The starting design is an antibody Fv modelled against a helical face of chloroplast NifU-like protein 2 from Theileria orientalis, or possibly one domain of it. Every structure and outcome here reflects how a prediction model sees the interface, and none comes from an experiment.

Target: MELNEKNVEGVFDLIRPQLSSDGGGINLCKIVDNEIFVKFTGSCIGCPYRSTTLKEAIENNLTKFLKSPNGRPICVKVLESDN

Starting design: VH: DVQLQESGPSLVKPSQTLSLTCSVTGDSVRRRAFSWIRKFPGNRLEYMGYVFSNGNTVYNPSLKSRISITRDTSKNQYYLDLNSVTTEDTATYYCANAQLQYWGQGTLVTVSA VL: DIVLTQSPATLSVTPGNSVSLSCRASQSVKSNLHWYQQKSHESPRLLIKFASTLHSGIPSRFSGSGSGTDFTLSINSVETEDFGMYFCQQSLAIPDTFGGGTKLEIK

A model of the two together, with the target as the first chain:
Amino acid sequence: MELNEKNVEGVFDLIRPQLSSDGGGINLCKIVDNEIFVKFTGSCIGCPYRSTTLKEAIENNLTKFLKSPNGRPICVKVLESDN
Amino acid sequence: DVQLQESGPSLVKPSQTLSLTCSVTGDSVRRRAFSWIRKFPGNRLEYMGYVFSNGNTVYNPSLKSRISITRDTSKNQYYLDLNSVTTEDTATYYCANAQLQYWGQGTLVTVSA
Amino acid sequence: DIVLTQSPATLSVTPGNSVSLSCRASQSVKSNLHWYQQKSHESPRLLIKFASTLHSGIPSRFSGSGSGTDFTLSINSVETEDFGMYFCQQSLAIPDTFGGGTKLEIK
Repeated sequence: MELNEKNVEGVFDLIRPQLSSDGGGINLCKIVDNEIFVKFTGSCIGCPYRSTTLKEAIENNLTKFLKSPNGRPICVKVLESDN
Repeated sequence: DVQLQESGPSLVKPSQTLSLTCSVTGDSVRRRAFSWIRKFPGNRLEYMGYVFSNGNTVYNPSLKSRISITRDTSKNQYYLDLNSVTTEDTATYYCANAQLQYWGQGTLVTVSA
Repeated sequence: DIVLTQSPATLSVTPGNSVSLSCRASQSVKSNLHWYQQKSHESPRLLIKFASTLHSGIPSRFSGSGSGTDFTLSINSVETEDFGMYFCQQSLAIPDTFGGGTKLEIK
């Protein structure tokens, strides 16, 4: 699948049930080439260790289903949450 | 709670299309990704494919010419069509969410002349 | 396809003893390895997600470890309800693949 907002949201909807069962969530902010900018919500906020594990899981799912536009690995950038 | 239930014929003749329905309650086919998995005699499991919240599909390459996964978001159902079946397609078919946390009960489909 | 090889094929254990089940991947799956239990006449049940994370509602006697290519499911103090089939599954690459299973049976 192409790397665009519609397909990124599709991949996020794949993982959202697991996130919401843990009390957390994810919002897509923007896409710049191979970089996907997100904010975590709920229980996923503020835990660097837990956030790193979630970041890797999200990157793996994005890489599994989506094609990088520039050949570089798809990378998730976590923005600070306003909460 | 999320519940999934498979339905469809238990017997299909070779060369026909195997068609199954998954009815979903407690979650939305429009908002989430779902999948089909099958278990062959002898305990071999195969992930068949996904349908995403945007309607896009991703299939196991071994099935790509024969498989179709579709959905009806107004009925909260999604479907499996497997064309040109042979006796090797005899298996228990499961519907599940894409990350395999919720599974249907499974339905045995036998392909026999 | 990424091949998952489970060993042993059958494991006999006396209730109360501990066991470890092996899953080996043909190439690195990082931590994208999940464990399922399937008892007779039941659907698979998720036990461990992402190599080591216990799924909600699963007893703490189950644990997972490993990364890359070598993974282990451990069951401390096996109970009679634990007998059945155990499968590993990788979710890194398409197609997702499953191991051939380990049958856990009473000794």

Numbering runs sequentially along each chain. Heavy-chain F52 lies in a hydrophobic patch of target M1, G10, V11, L14 and F65, with heavy-chain A33, Y50, V58, A98 and Q99 packing nearby. Heavy-chain R32 and S53 engage target D13, heavy-chain N54 and N56 hydrogen-bond to target N7, and light-chain CDR-L3 gathers around target K64. Each variant is compared with the parent sequence, the best design up to that point.

The first variant is heavy-chain F52->W + N54->A, in CDR-H2, where F52 fills the patch and N54 touches target K6 and N7. Carrying these replacements, the modelled complex appears less stable than the parent. W52 reaches target N7, but both it and heavy-chain A98 lose target L14, and A54 cannot hydrogen-bond to N7. Either a poorly seated larger ring or the missing bond could be responsible.

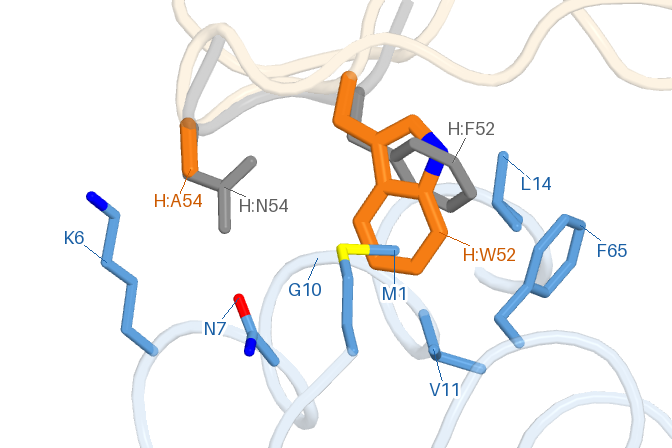
Heavy-chain F52->W + N54->A near target M1, N7, L14 and F65, with old side chains gray, new ones orange and target residues blue. These views use one predicted model apiece and draw its polar contacts as dashes; the discussion ignores those that don't recur across predictions.

In heavy-chain V58->I + light-chain S91->G, the valine packs on target F65 and the serine's backbone bonds to target K64. The binder's predicted hold tightens, and this becomes the parent sequence. The longer I58 adds target M1, plausibly covering more of the patch, while G91 keeps a bond that needs no side chain. The salt bridge from heavy-chain R32 to target D13 drops out.

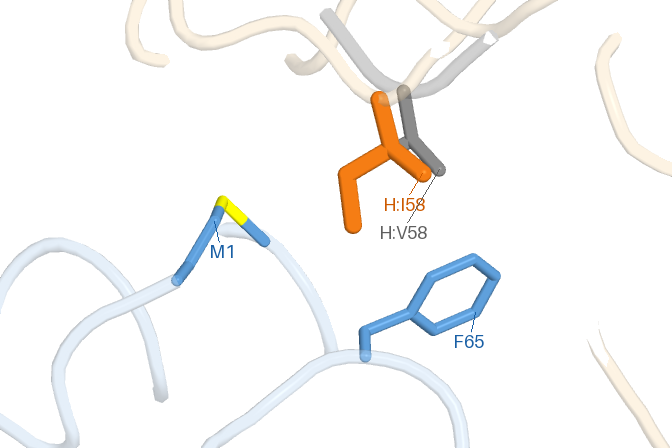
Heavy-chain V58->I beside target M1 and F65.

Heavy-chain Y50->F + S53->Y alters a tyrosine that packs on target L14 and F65 and bonds to K64, and a serine that bonds to target D13. Computed affinity is far lower than the parent's. No reliable pose emerges; the missing Y50 hydroxyl or crowding at position 53 may contribute.

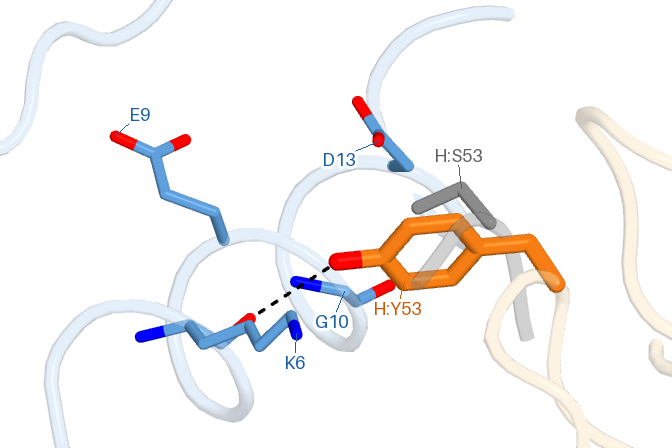
Heavy-chain S53->Y near target G10 and D13.

Heavy-chain S53->E + N56->Y replaces the same serine and an asparagine that touches target M1 and bonds to N7. Predicted affinity goes down sharply, and the binder's placement is uncertain. A glutamate would face the like charges of target E9 and D13, a possible source of repulsion.

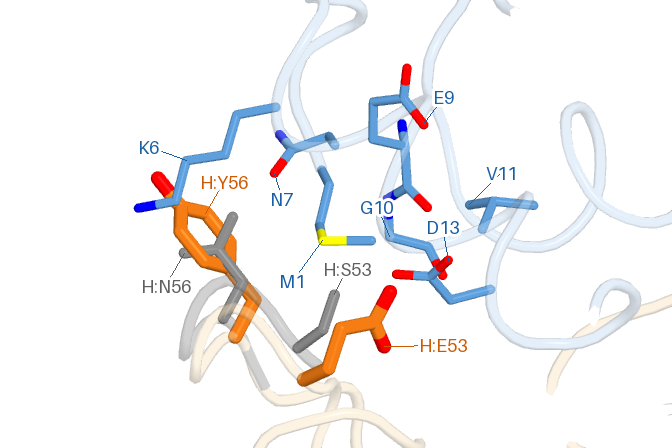
Heavy-chain S53->E + N56->Y near target M1, N7, E9 and D13.

Heavy-chain A33->N + I58->T + light-chain D96->R changes residues that meet, respectively, target L14, target M1 and F65, and target K64 through a salt bridge. The combination appears highly detrimental to predicted binding. There is no dependable pose to inspect, but it makes two hydrophobic contacts more polar and would set a positive charge against the lysine.

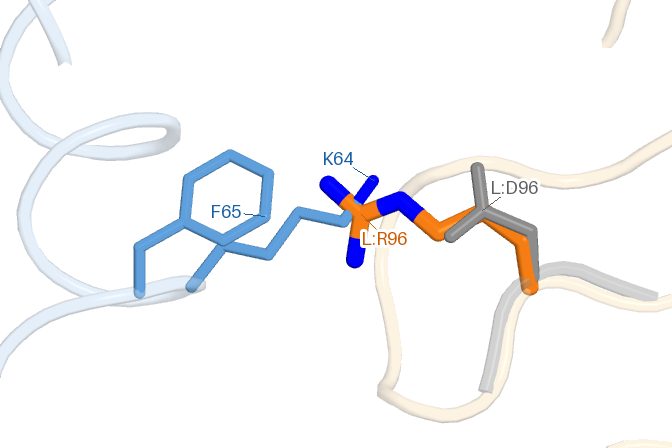
Light-chain D96->R, laid onto the parent's pose, with target K64 and F65.

Heavy-chain F52->L + S53->D + N56->A replaces the CDR-H2 contacts with the patch, target D13, and target M1 and N7. The computed complex appears much less stable, and its geometry is unresolved. Leucine may underfill the patch, and aspartate may repel target D13.

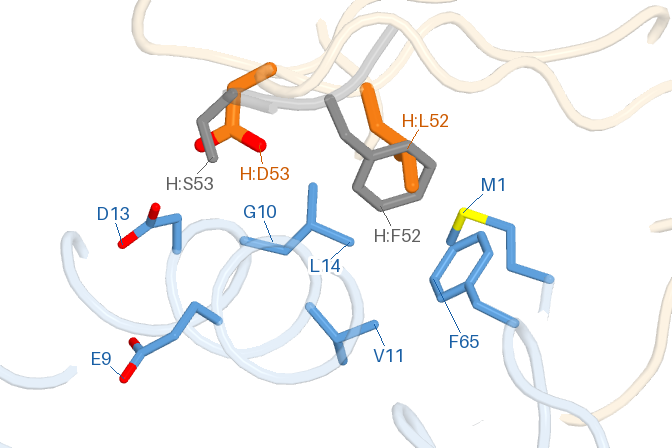
Heavy-chain F52->L + S53->D near target V11, D13, L14 and F65.

Heavy-chain F52->L + N56->H + Q99->W revisits two of those positions and adds a CDR-H3 glutamine that packs on target L14. The modelled hold loosens greatly. L52 and H56 touch only target M1, which heavy-chain I58 loses, while W99 trades target L14 for Q18, now also touched by light-chain F50. Uncovering much of the patch is the likely cost.

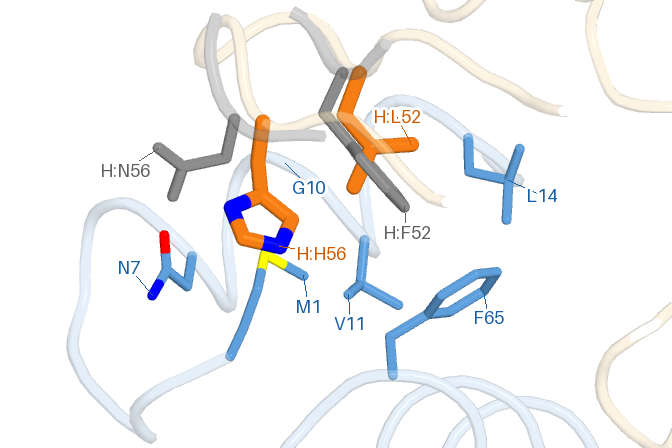
Heavy-chain F52->L + N56->H near target M1, N7, L14 and F65.

In heavy-chain A98->S + Q99->M, both original CDR-H3 residues pack on target L14. Predicted affinity is higher, and the variant becomes the parent sequence. Both new residues keep that contact, and heavy-chain R32 regains its salt bridge to target D13. Flexible, nonpolar methionine may suit the leucine better than glutamine does, though the two replacements are not tested apart.

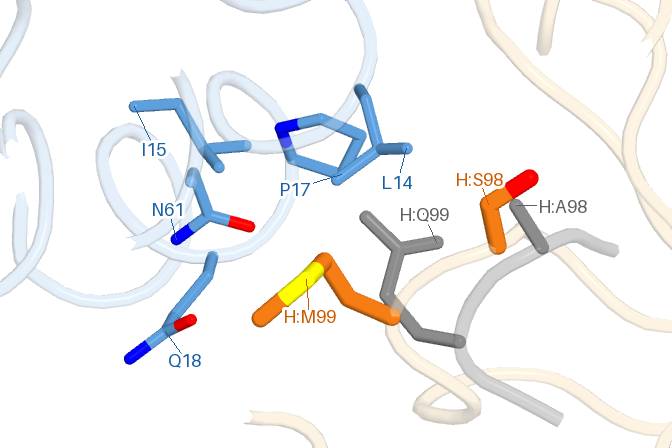
Heavy-chain A98->S + Q99->M near target L14, I15 and Q18.

Heavy-chain F34->W + N56->V pairs a CDR-H1 residue that has no steady target contact with the asparagine beside target M1 and N7. Predicted affinity stays about the same, so the parent is kept. W34 remains out of contact, and V56 keeps target M1 without bonding to N7, suggesting that this bond is dispensable.

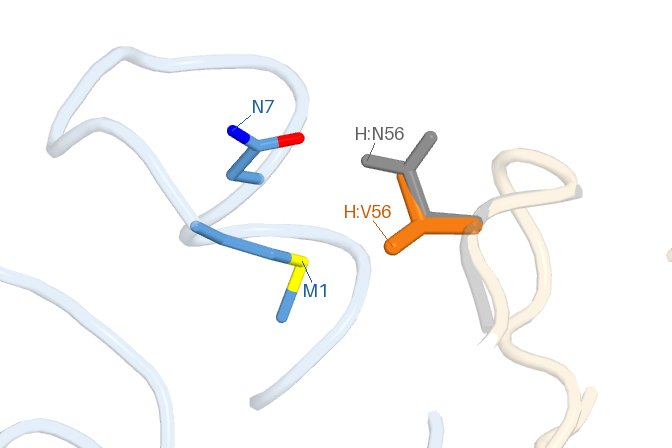
Heavy-chain N56->V beside target M1 and N7.

Heavy-chain Y50->S + light-chain S56->A + G91->F changes the tyrosine against target L14, K64 and F65, a CDR-L2 serine without steady contact, and the glycine bonded to target K64. The set appears strongly detrimental to computed binding. F91 keeps the backbone bond and heavy-chain S98 gains one to the backbone of target L14, but S50 has no steady contact and heavy-chain I58 loses target M1. Removal of the tyrosine ring is a likely contributor.

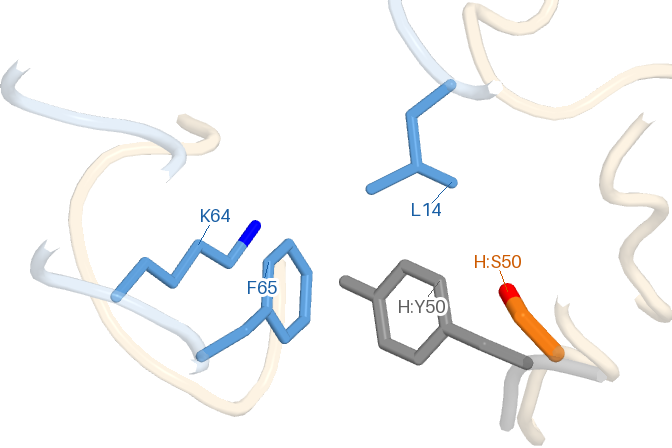
Heavy-chain Y50->S near target L14, K64 and F65.

Heavy-chain N56->V + light-chain A93->G replaces the asparagine at target M1 and N7 and an alanine that grazes target K64. The modelled complex appears about as stable as the parent, which stays. V56 again keeps only target M1, G93 remains marginal, and heavy-chain Y50 loses target L14. These contacts seem to matter little here.

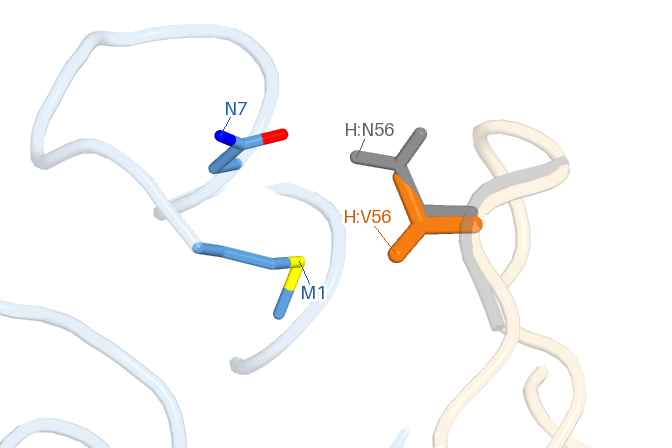
Heavy-chain N56->V with target M1 and N7.

In heavy-chain S53->Y + light-chain I94->E, the serine bonds to target D13 and the isoleucine packs on target K64 and F65. The predicted hold loosens markedly, with no trustworthy pose. Tyrosine may be too large against the target helix, and a charge would poorly suit the ring of target F65.

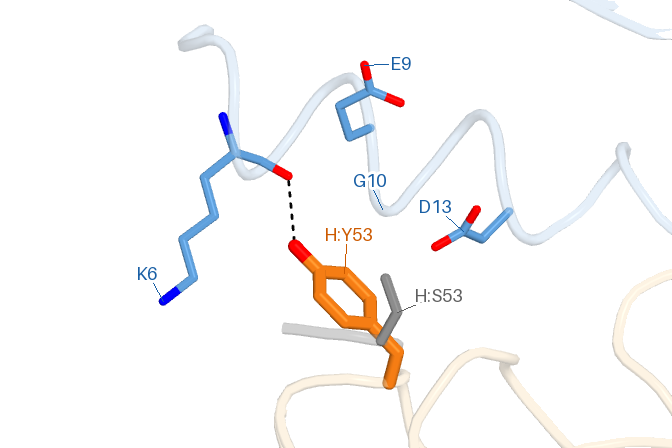
Heavy-chain S53->Y near target K6, E9, G10 and D13.

Heavy-chain R32->W + F52->G replaces the arginine that pairs with target D13 and packs on P17, along with the ring in the patch. Computed affinity is far lower, and the model cannot place the binder with confidence. Tryptophan cannot form the salt bridge, and glycine would leave the patch bare.

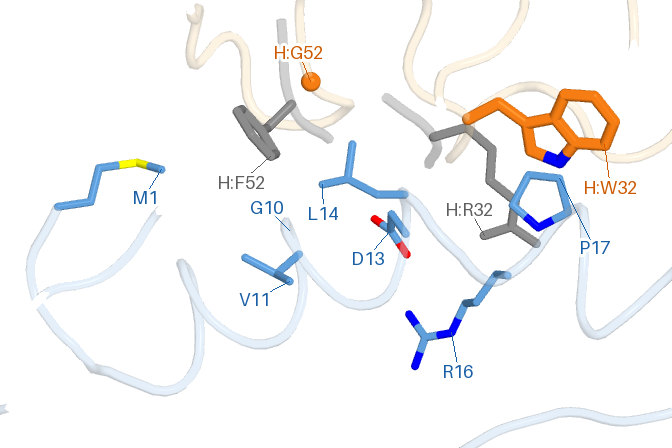
Heavy-chain R32->W + F52->G near target V11, D13, L14 and P17.

Heavy-chain F34->W + light-chain I94->V involves the noncontacting phenylalanine and the isoleucine on target K64 and F65. Predicted affinity is essentially unchanged, and the parent stands. V94 keeps both contacts, so a smaller branched side chain seems sufficient. Heavy-chain R32 loses its salt bridge and heavy-chain Y50 loses target L14, without evident net cost.

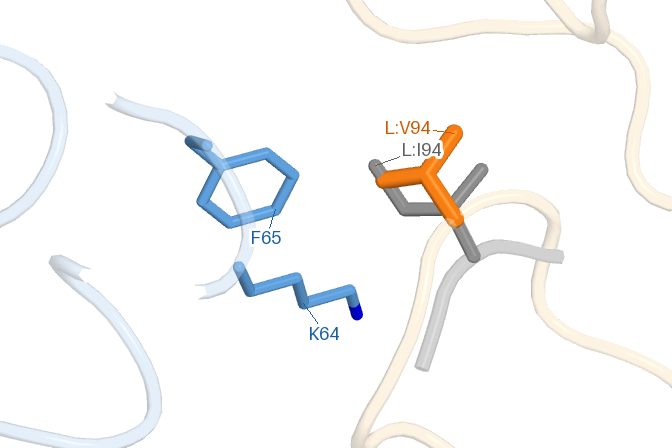
Light-chain I94->V beside target K64 and F65.

Heavy-chain D27->F + A33->V changes two CDR-H1 residues, the first without steady contact and the second packed on target L14. The pair appears very detrimental to modelled binding. F27 stays out of contact and V33 additionally touches target D13, while heavy-chain R32 loses its salt bridge and both heavy-chain Y50 and F52 lose target L14. The branched valine may wedge its neighbours away from the helix.

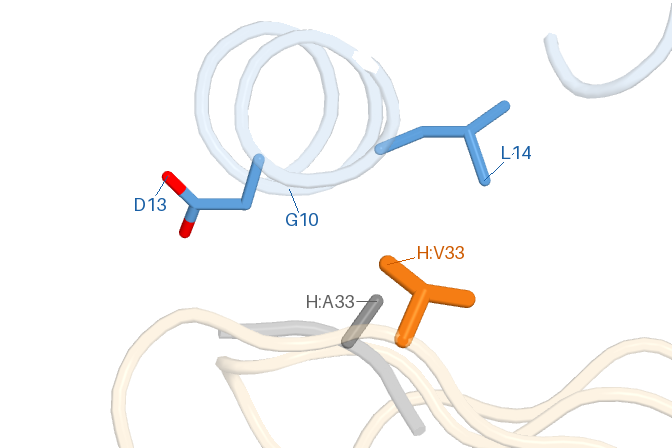
Heavy-chain A33->V near target G10, D13 and L14.

Heavy-chain N56->V + light-chain N32->S + I94->V alters the contacts with target M1 and N7 and with target K64 and F65, plus a CDR-L1 asparagine lacking steady contact. The computed complex appears more stable, and this becomes the parent sequence. V56 keeps target M1, V94 keeps both partners, S32 just brushes target N60, and heavy-chain Y50 loses target L14. These contacts do not explain the gain. Both valines appeared earlier in neutral variants, so either S32 or the combination may matter.

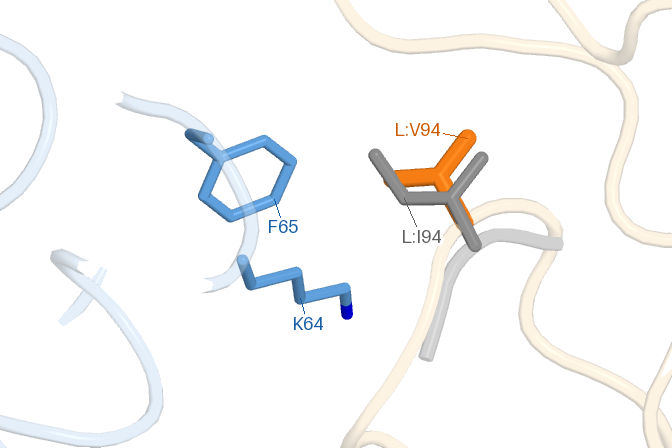
Light-chain I94->V with target K64 and F65.

Heavy-chain R32->K + F52->T replaces the arginine at target D13 and P17 and the phenylalanine in the patch. The predicted hold loosens drastically, and no pose is well defined. Lysine preserves the charge, so suspicion falls more on the small, polar threonine.

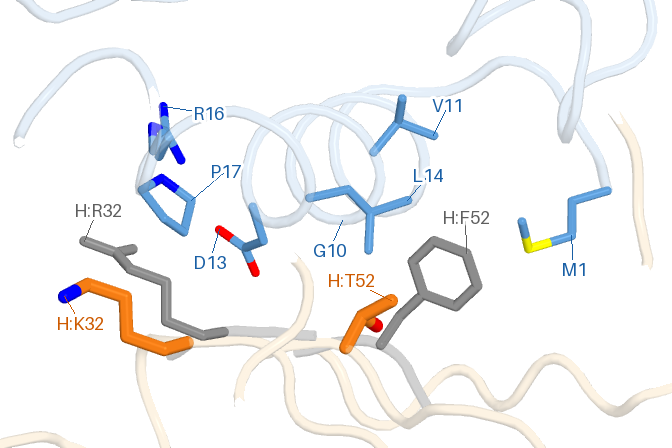
Heavy-chain R32->K + F52->T near target V11, D13, L14 and P17.

Heavy-chain R31->W + F52->Y changes an arginine that scarcely meets target D13 and the same phenylalanine. Predicted affinity is far lower, with the binding geometry left in doubt. The added hydroxyl may fit poorly in a nonpolar patch, though the tryptophan could also be responsible.

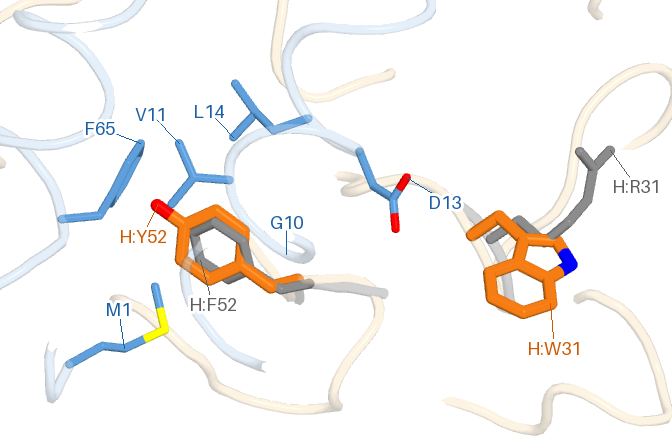
Heavy-chain R31->W + F52->Y, laid onto the parent's pose, near target V11, D13, L14 and F65.

The best design overall carries heavy-chain N56->V + V58->I + A98->S + Q99->M and light-chain N32->S + S91->G + I94->V. It is predicted to bind far better than the starting design, with a confidently modelled interface.

Final design: VH: DVQLQESGPSLVKPSQTLSLTCSVTGDSVRRRAFSWIRKFPGNRLEYMGYVFSNGVTIYNPSLKSRISITRDTSKNQYYLDLNSVTTEDTATYYCANSMLQYWGQGTLVTVSA VL: DIVLTQSPATLSVTPGNSVSLSCRASQSVKSSLHWYQQKSHESPRLLIKFASTLHSGIPSRFSGSGSGTDFTLSINSVETEDFGMYFCQQGLAVPDTFGGGTKLEIK

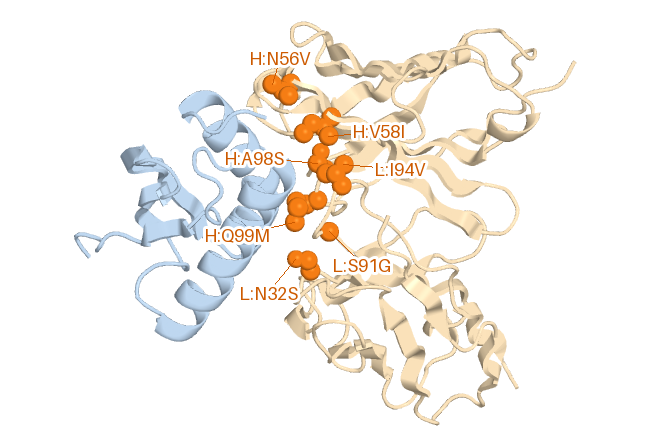
The final complex, with the target pale blue, the binder pale orange and side chains that differ from the start shown as orange spheres.

The predictions favor a binder that covers target M1, V11, L14 and F65 with closely fitted, largely nonpolar side chains. In the heavy chain, this means phenylalanine at 52, tyrosine at 50, a small alanine at 33, isoleucine at 58 and methionine at 99 beside serine at 98, with valine acceptable at 56. Around the patch, they favor heavy-chain R32 and S53 at target D13 and heavy-chain N54 at target K6 and N7. At target K64 they favor the charge of light-chain D96, the backbone of light-chain G91 and a branched nonpolar residue at light-chain 94. In the final model, light-chain K30 and K49 also reach target N60 and D22, respectively, and heavy-chain Q101 meets target Q18.

The predictions disfavor replacing heavy-chain F52 or Y50, placing bulk or acid at heavy-chain 53, enlarging heavy-chain A33, putting a charge at light-chain 94 and reversing the charge at light-chain 96. Each of these is tried only alongside other replacements, so its individual cost remains an inference.